Q: What is the target, and where is the site?

A: It is a conserved protein from Tepidicaulis, possibly a single domain. The site consists mainly of a helix face and a strand near the C-terminus. Structures and binding changes alike come from a model's assessment of predicted interfaces, not from measurement.

Q: The target sequence is MQEAQFTQSQDGYRGFRSQLPLPELQKLFDYWLARHPDGALPSRADIDPVHIPSLLPGICLMEISHPDLKAKVRLAGTRLREGYGMELTGRMLDEALPPGEARYWQAVAHRVAVQRKPAYGVTRNVGEDRPTFHQVWLRLPLAGENGEVAMMIGYDAFLLSKKADALVKDPGKIVQIA

The starting minibinder is MKLKDYNLSLVYRGNGVEVYFLEVPKDEAESVRKEIESQYPNVDIIIFNLPDDKALLYIVIDL

Here is the predicted structure of the unmutated complex.
Amino acid sequence: MQEAQFTQSQDGYRGFRSQLPLPELQKLFDYWLARHPDGALPSRADIDPVHIPSLLPGICLMEISHPDLKAKVRLAGTRLREGYGMELTGRMLDEALPPGEARYWQAVAHRVAVQRKPAYGVTRNVGEDRPTFHQVWLRLPLAGENGEVAMMIGYDAFLLSKKADALVKDPGKIVQIA
Amino acid sequence: MKLKDYNLSLVYRGNGVEVYFLEVPKDEAESVRKEIESQYPNVDIIIFNLPDDKALLYIVIDL
């Protein structure tokens, strides 16, 4: 009863899925949804990014430590390196990013881990050293050995601000949870 | 209106910050955020839109 309502609800995911503004986000979401063994959240072993090769440049994998729910980047595609202007693989987000950005992503990781649900949003890269882009993103929970959310797989698109504004109206830090 | 007038849940206090949850109806979330921001110029708020027409405001105040 509970597993079908919690992780397999088609009505809950139908609304969330329809909000995803880019086909790449939709493709990753559909892949992740198809990888639920017996209705439970997929683990890292259930996910093979080679099966979604067109997405790889924008893919990220993050480890979520417990109990502090801090995020560490295990894998980041080349689009993330270009978008952030630095290599993130192997780094803790709270060490790699400016405090405001670090706080945002740590809050996202916390919420995904607690809710055990997908999240999507748009954020702006307002760094003084780089062109202004919007980051359109998806984060999907992955289960660890004890059933906790131990990782996330995500996708990021870095779009010029006027293109992102046409796709998603974002009056600031708003995150959609499935 | 002050933070004490909301039904806040303290999540964390330390390292020069306090972090609060506030759950509100989804259609009130942006106006509540704007009101809190008007009272606390050093606040950082993230809105998490949840299922069931609810929102969770994740409120960080630098002390």
């Amino acid at each position: 009863m509970q597993e079908a309502q919690f992780t397999q609800s088609q009505d809950g995911y139908r609304g969330f899925r329809s909000q995803l503004p880019l086909p790449e986000l939709q493709k990753l979401f559909d892949y992740w949804l198809a990888r639920h063994p017996d209705g439970a959240l997929p683990s890292r072993a259930d996910i093979d990014p080679v099966h979604i090769p067109s997405l790889l440049p924008g893919i990220c994998l993050m480890e979520i430590s417990h109990p502090d729910l801090k995020a560490k980047v295990r894998l980041a595609g080349t689009r993330l390196r270009e978008g952030y202007g630095m290599e993130l693989t192997g780094r803790m987000l709270d060490e790699a990013l400016p405090p405001g950005e670090a706080r945002y992503w740590q809050a996202v990781a916390h919420r995904v881990a607690v809710q055990r649900k997908p999240a999507y949003g748009v954020t702006r890269n307002v760094g003084e050293d780089r062109p202004t882009f919007h980051q359109v993103w998806l984060r999907l929970p992955l289960a660890g050995e004890n059933g906790e959310v131990a990782m996330m797989i995500g996708y990021d698109a870095f779009l010029l601000s006027k293109k992102a504004d046409a796709l998603v109206k974002d009056p600031g830090k708003i995150v959609q949870i499935a | 209106m002050k933070l004490k007038d909301y039904n806040l849940s303290l999540v964390y206090r330390g390292n020069g910050v306090e972090v609060y949850f506030l759950e509100v109806p989804k259609d009130e979330a942006e106006s509540v955020r704007k009101e809190i921001e008007s009272q606390y110029p050093n606040v950082d708020i993230i809105i998490f839109n949840l299922p069931d027409d609810k929102a969770l405001l994740y409120i960080v105040i630098d002390l």

How do they meet?

A: The binder's third strand pairs with the target's backbone at Lys173, Val175 and Ile177, while its sheet rests against the target helix around Arg103 to Arg111. Residues numbered above 63 always belong to the target.

Q: What does Val17→Trp do?

A: It makes a poorer predicted binder. Neither side chain at this second-strand position touches the target steadily, so the contacts leave the decline unexplained.

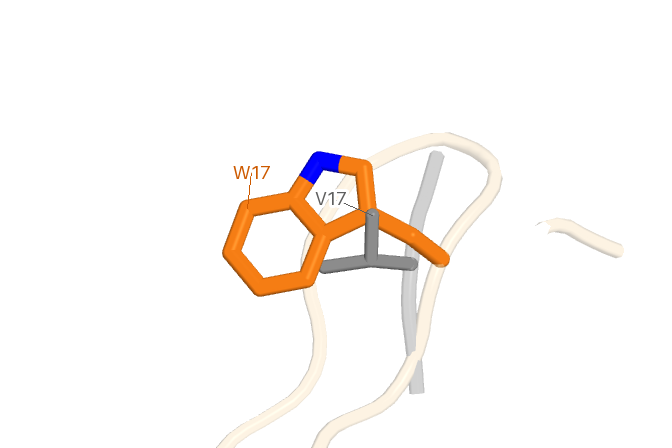
Val17→Trp, with no target residue near enough to draw; close-ups show old side chains in gray, new ones in orange and target residues in blue. In every panel, a dashed line is a polar contact in that particular model; the description keeps to bonds found in a majority of the models.

Q: And Asn49→Leu/Ile61→Leu?

A: This variant is a far poorer predicted binder. Leu49 keeps the strand pairing and adds packing against the target's Ile174, but gives up asparagine's hydrogen bond to Gln176. The binder's Arg33 also loses its hydrogen bonds to the target backbone. Position 61 has no steady target contact, though either edit could be responsible.

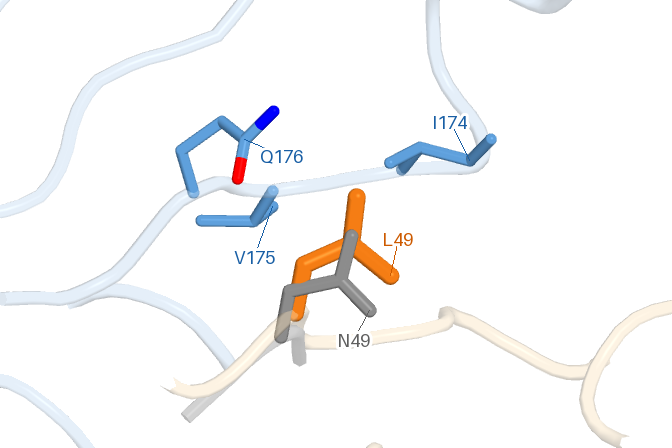
Asn49→Leu beside the target's Ile174, Val175 and Gln176.

Q: What about Val19→Met?

A: It is a better predicted binder and becomes the running best. Valine makes no steady contact from the second strand, whereas methionine lies against the target's Arg103 and Ala107. Its longer, flexible side chain probably bridges a gap to the helix. The binder's Val11, Phe21 and Tyr58 also gain contact with His110.

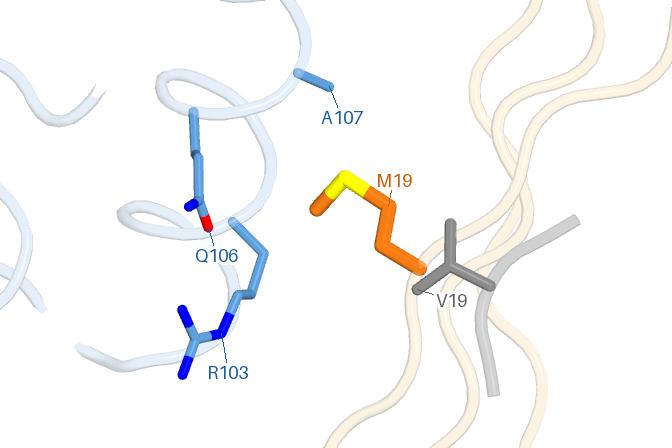
Val19→Met with the target's Arg103, Gln106 and Ala107.

Q: How does Tyr12→Leu fare?

A: The result is a poorer predicted binder. Tyrosine grazes the target's Gln106 from the first strand, while leucine has no steady partner. Several binder contacts with His110 and Ala107 vanish too, suggesting a looser fit in this setting.

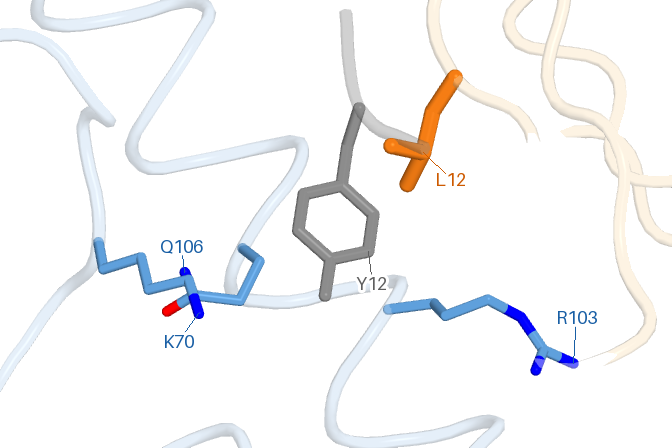
Tyr12→Leu near the target's Lys70, Arg103 and Gln106.

Q: What comes of Phe21→Gln/Arg33→Asp?

A: A much poorer predicted binder. Position 21 trades aromatic packing on the target's His110 for a hydrogen bond to Arg111. In the binder's helix, Asp33 forms a salt bridge with the target's Lys173, which arginine only brushes, but Asp44 and Ile46 lose hold of that lysine. The new polar contacts may not repay these losses.

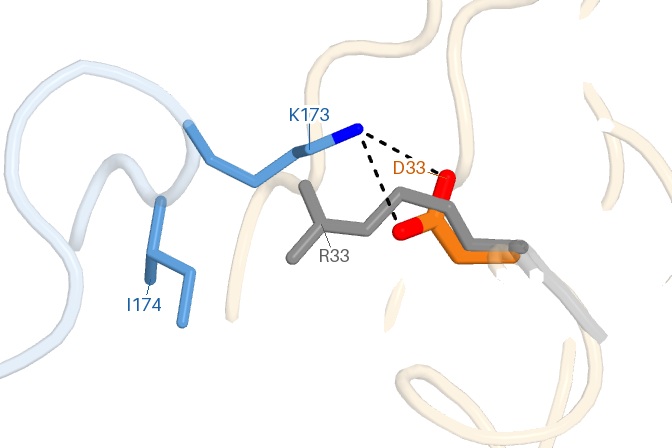
Arg33→Asp beside the target's Lys173 and Ile174.

Q: And Asp44→Tyr?

A: That gives a poorer predicted binder. The third-strand aspartate forms a salt bridge with the target's Lys173, whereas tyrosine only skims Gly100 and Tyr104. Losing the charge pair, along with Ile46's packing on the lysine, is the likely cost.

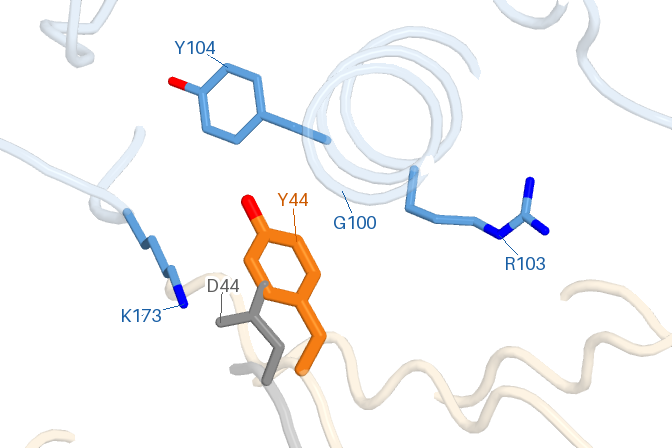
Asp44→Tyr among the target's Gly100, Arg103, Tyr104 and Lys173.

Q: What happens with Phe21→Leu/Glu30→Lys?

A: The pair makes a poorer predicted binder. Glu30 hardly touches the target, and Lys30 gains a salt bridge to its Asp170. However, Leu21 gives up the ring's contact with His110 and just grazes Arg111. That loss may dominate, but the edits are not tested separately.

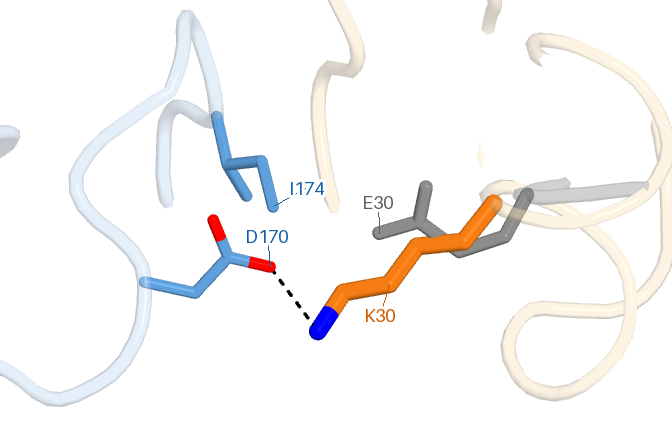
Glu30→Lys with the target's Asp170 and Ile174.

Q: What about Leu56→Glu?

A: It is a far poorer predicted binder. On the fourth strand, leucine's packing against the target's Arg111 gives way to a salt bridge with it and a hydrogen bond to Gln115. Meanwhile, Met19 leaves Ala107, and Asp44 and Ile46 leave Lys173. Accommodating the charge may pull the wider interface out of position.

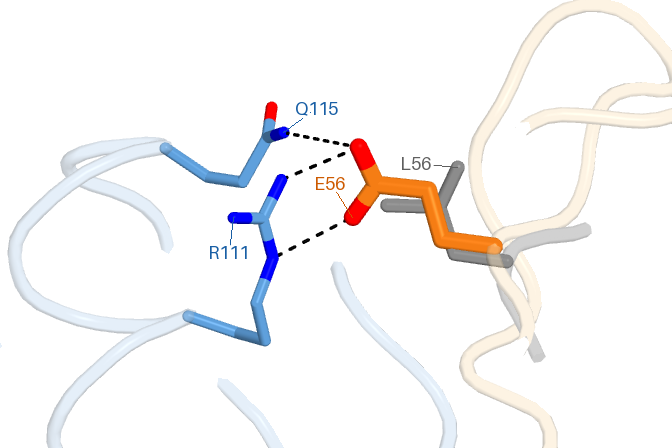
Leu56→Glu facing the target's Arg111 and Gln115.

Q: And Val60→Gln?

A: This too is a poorer predicted binder. Like valine, glutamine rests against the target's Arg103 from the fourth strand, and it adds hydrogen bonds there. These may not repay the cost of stripping water from a longer polar side chain and fixing it in place.

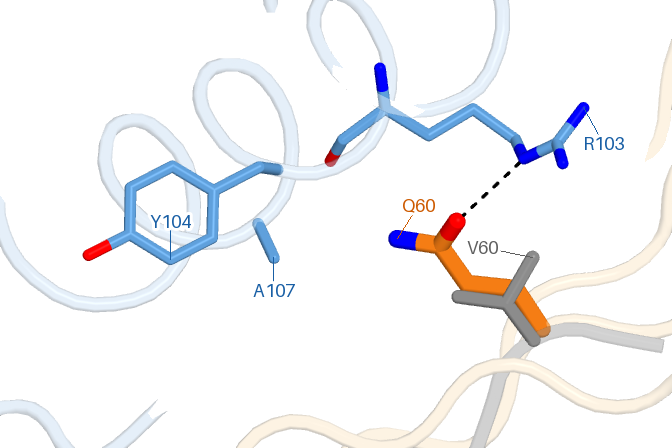
Val60→Gln near the target's Arg103, Tyr104 and Ala107.

Q: How does Val11→Phe/Leu50→Met do?

A: It yields a much poorer predicted binder. Position 11 still meets the target's His110, while position 50 keeps Ile177 and adds Gln115. Crowding is possible, but the contacts show no clear cause.

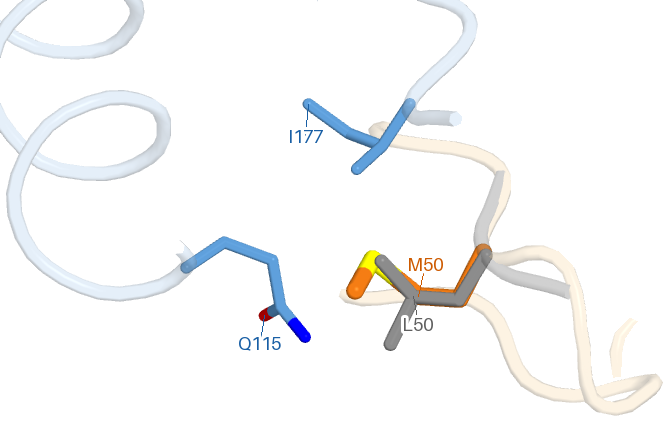
Leu50→Met with the target's Gln115 and Ile177.

Q: What does Val60→Thr do?

A: It is a comparable predicted binder, and the running best stands. Threonine retains valine's contact with the target's Arg103. Given the glutamine result, a compact, branched shape may matter more here than being nonpolar.

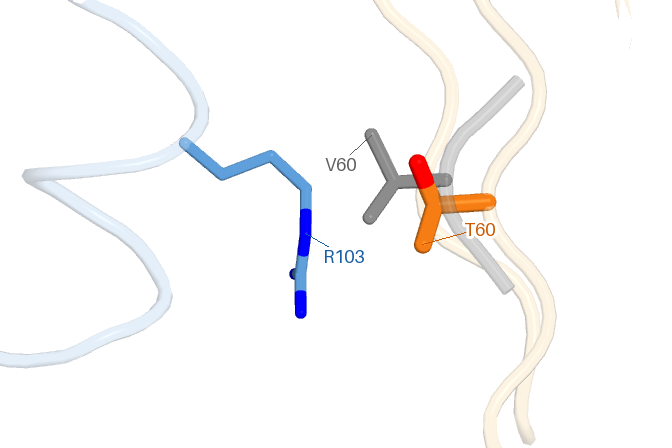
Val60→Thr beside the target's Arg103.

Q: And Asn49→Leu/Leu56→Ala?

A: This variant is a better predicted binder and takes over as the running best, retaining Met19. Leu49 again swaps a hydrogen bond to the target's Gln176 for packing on Ile174, with strand pairing intact. Ala56 still touches Arg111, and the binder's Glu23 gains a salt bridge to that arginine, perhaps because alanine leaves room. Leu49 also appears in a much poorer variant, so context seems to matter, and neither edit can take sole credit.

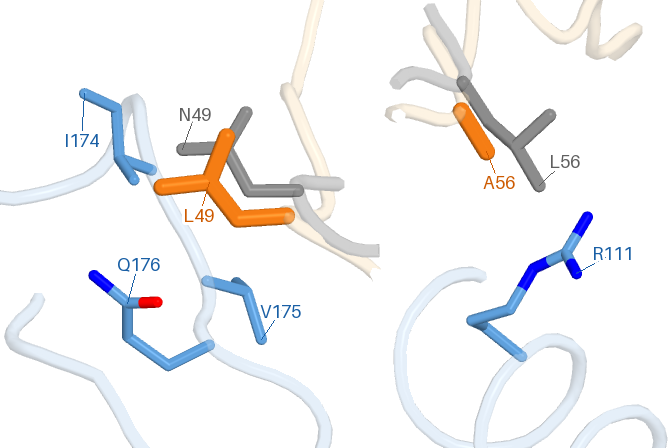
Asn49→Leu/Leu56→Ala with the target's Arg111, Ile174, Val175 and Gln176.

Q: What comes of Asn15→Tyr/Met19→Phe?

A: A far poorer predicted binder. Loop position 15 loses a faint contact with the target's Lys70. Phe19 touches Arg103, Gln106 and Ala107 just as methionine does, but the binder's Ile47 loses its backbone bond to Lys173. The rigid ring may disturb the fit, although Tyr15 could also contribute.

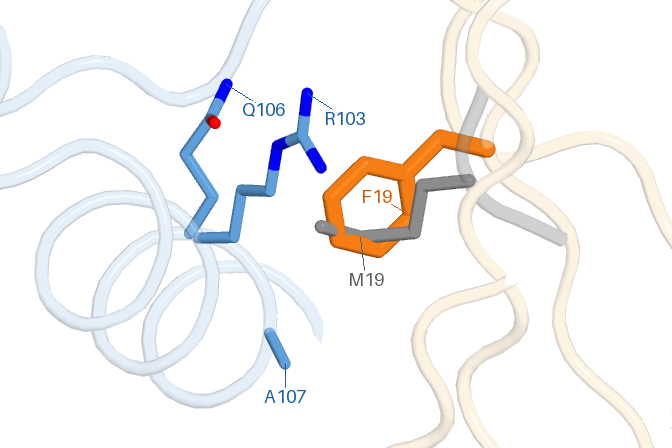
Met19→Phe against the target's Arg103, Gln106 and Ala107.

Q: What about Glu23→Asp/Ile47→Glu?

A: Together they give a poorer predicted binder. Position 23 keeps its salt bridge to the target's Arg111, and position 47 its backbone bonds to Lys173 and Val175, so the contacts offer little explanation. Both new residues generally favor strands less than those they replace, which may matter.

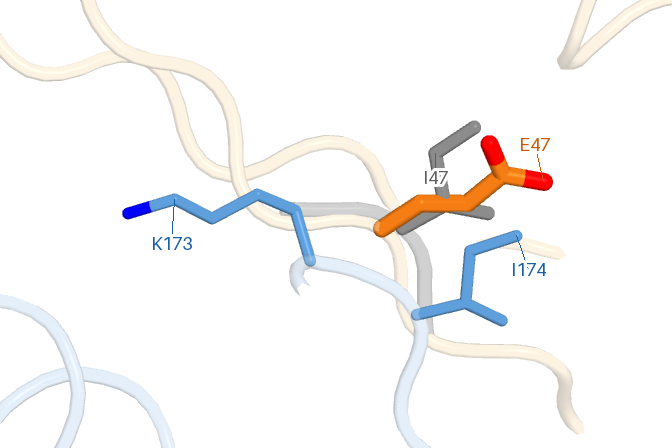
Ile47→Glu beside the target's Lys173 and Ile174.

Q: And Tyr12→Leu/Val17→Trp?

A: It is a better predicted binder and the new running best. Leu12 keeps the contacts tyrosine now makes with the target's Asp68 and Gln106, and adds nonpolar packing on Leu69. Trp17 lies against Arg103, as valine does in this background, while the binder's Val60 loses that contact. Each edit alone fares worse in an earlier design, so the gain presumably depends on their pairing or on the intervening edits.

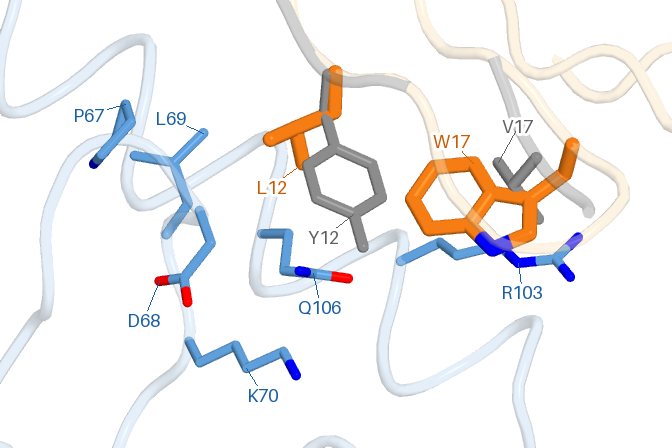
Tyr12→Leu/Val17→Trp with the target's Pro67, Asp68, Leu69, Lys70, Arg103 and Gln106.

Q: Which design is best overall?

A: The one carrying Tyr12→Leu/Val17→Trp/Val19→Met/Asn49→Leu/Leu56→Ala, a far better predicted binder than the start, with a confidently modelled interface.

Its sequence is MKLKDYNLSLVLRGNGWEMYFLEVPKDEAESVRKEIESQYPNVDIIIFLLPDDKAALYIVIDL

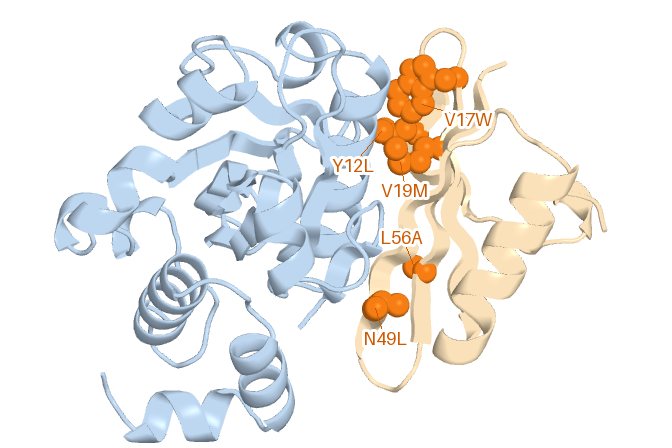
The final complex, with the target pale blue, the binder pale orange and side chains that differ from the start as orange spheres.

Q: What does this target want from a binder?

A: The predictions favor a strand that pairs with the target's Lys173, Val175 and Ile177 through binder positions 47 and 49. Nonpolar Ile46, Phe48 and Leu50 pack alongside, with Phe48 spanning the target's helix and strand. Against the helix, they favor flexible methionine at 19 and aromatics at 21 and 58 near His110. Acidic binder residues at 44, 23 and 62 meet Lys173, Arg111 and Arg103, respectively. Leu49 with Ala56, and Leu12 with Trp17, are supported only as pairs.

The predictions argue against glutamate at 56, glutamine at 60 and replacing Asp44 with tyrosine, and less conclusively against losing the ring at 21 or adding bulk at 11 or 19. A new salt bridge or hydrogen bond is no guarantee of better predicted binding, especially when existing packing is lost with it.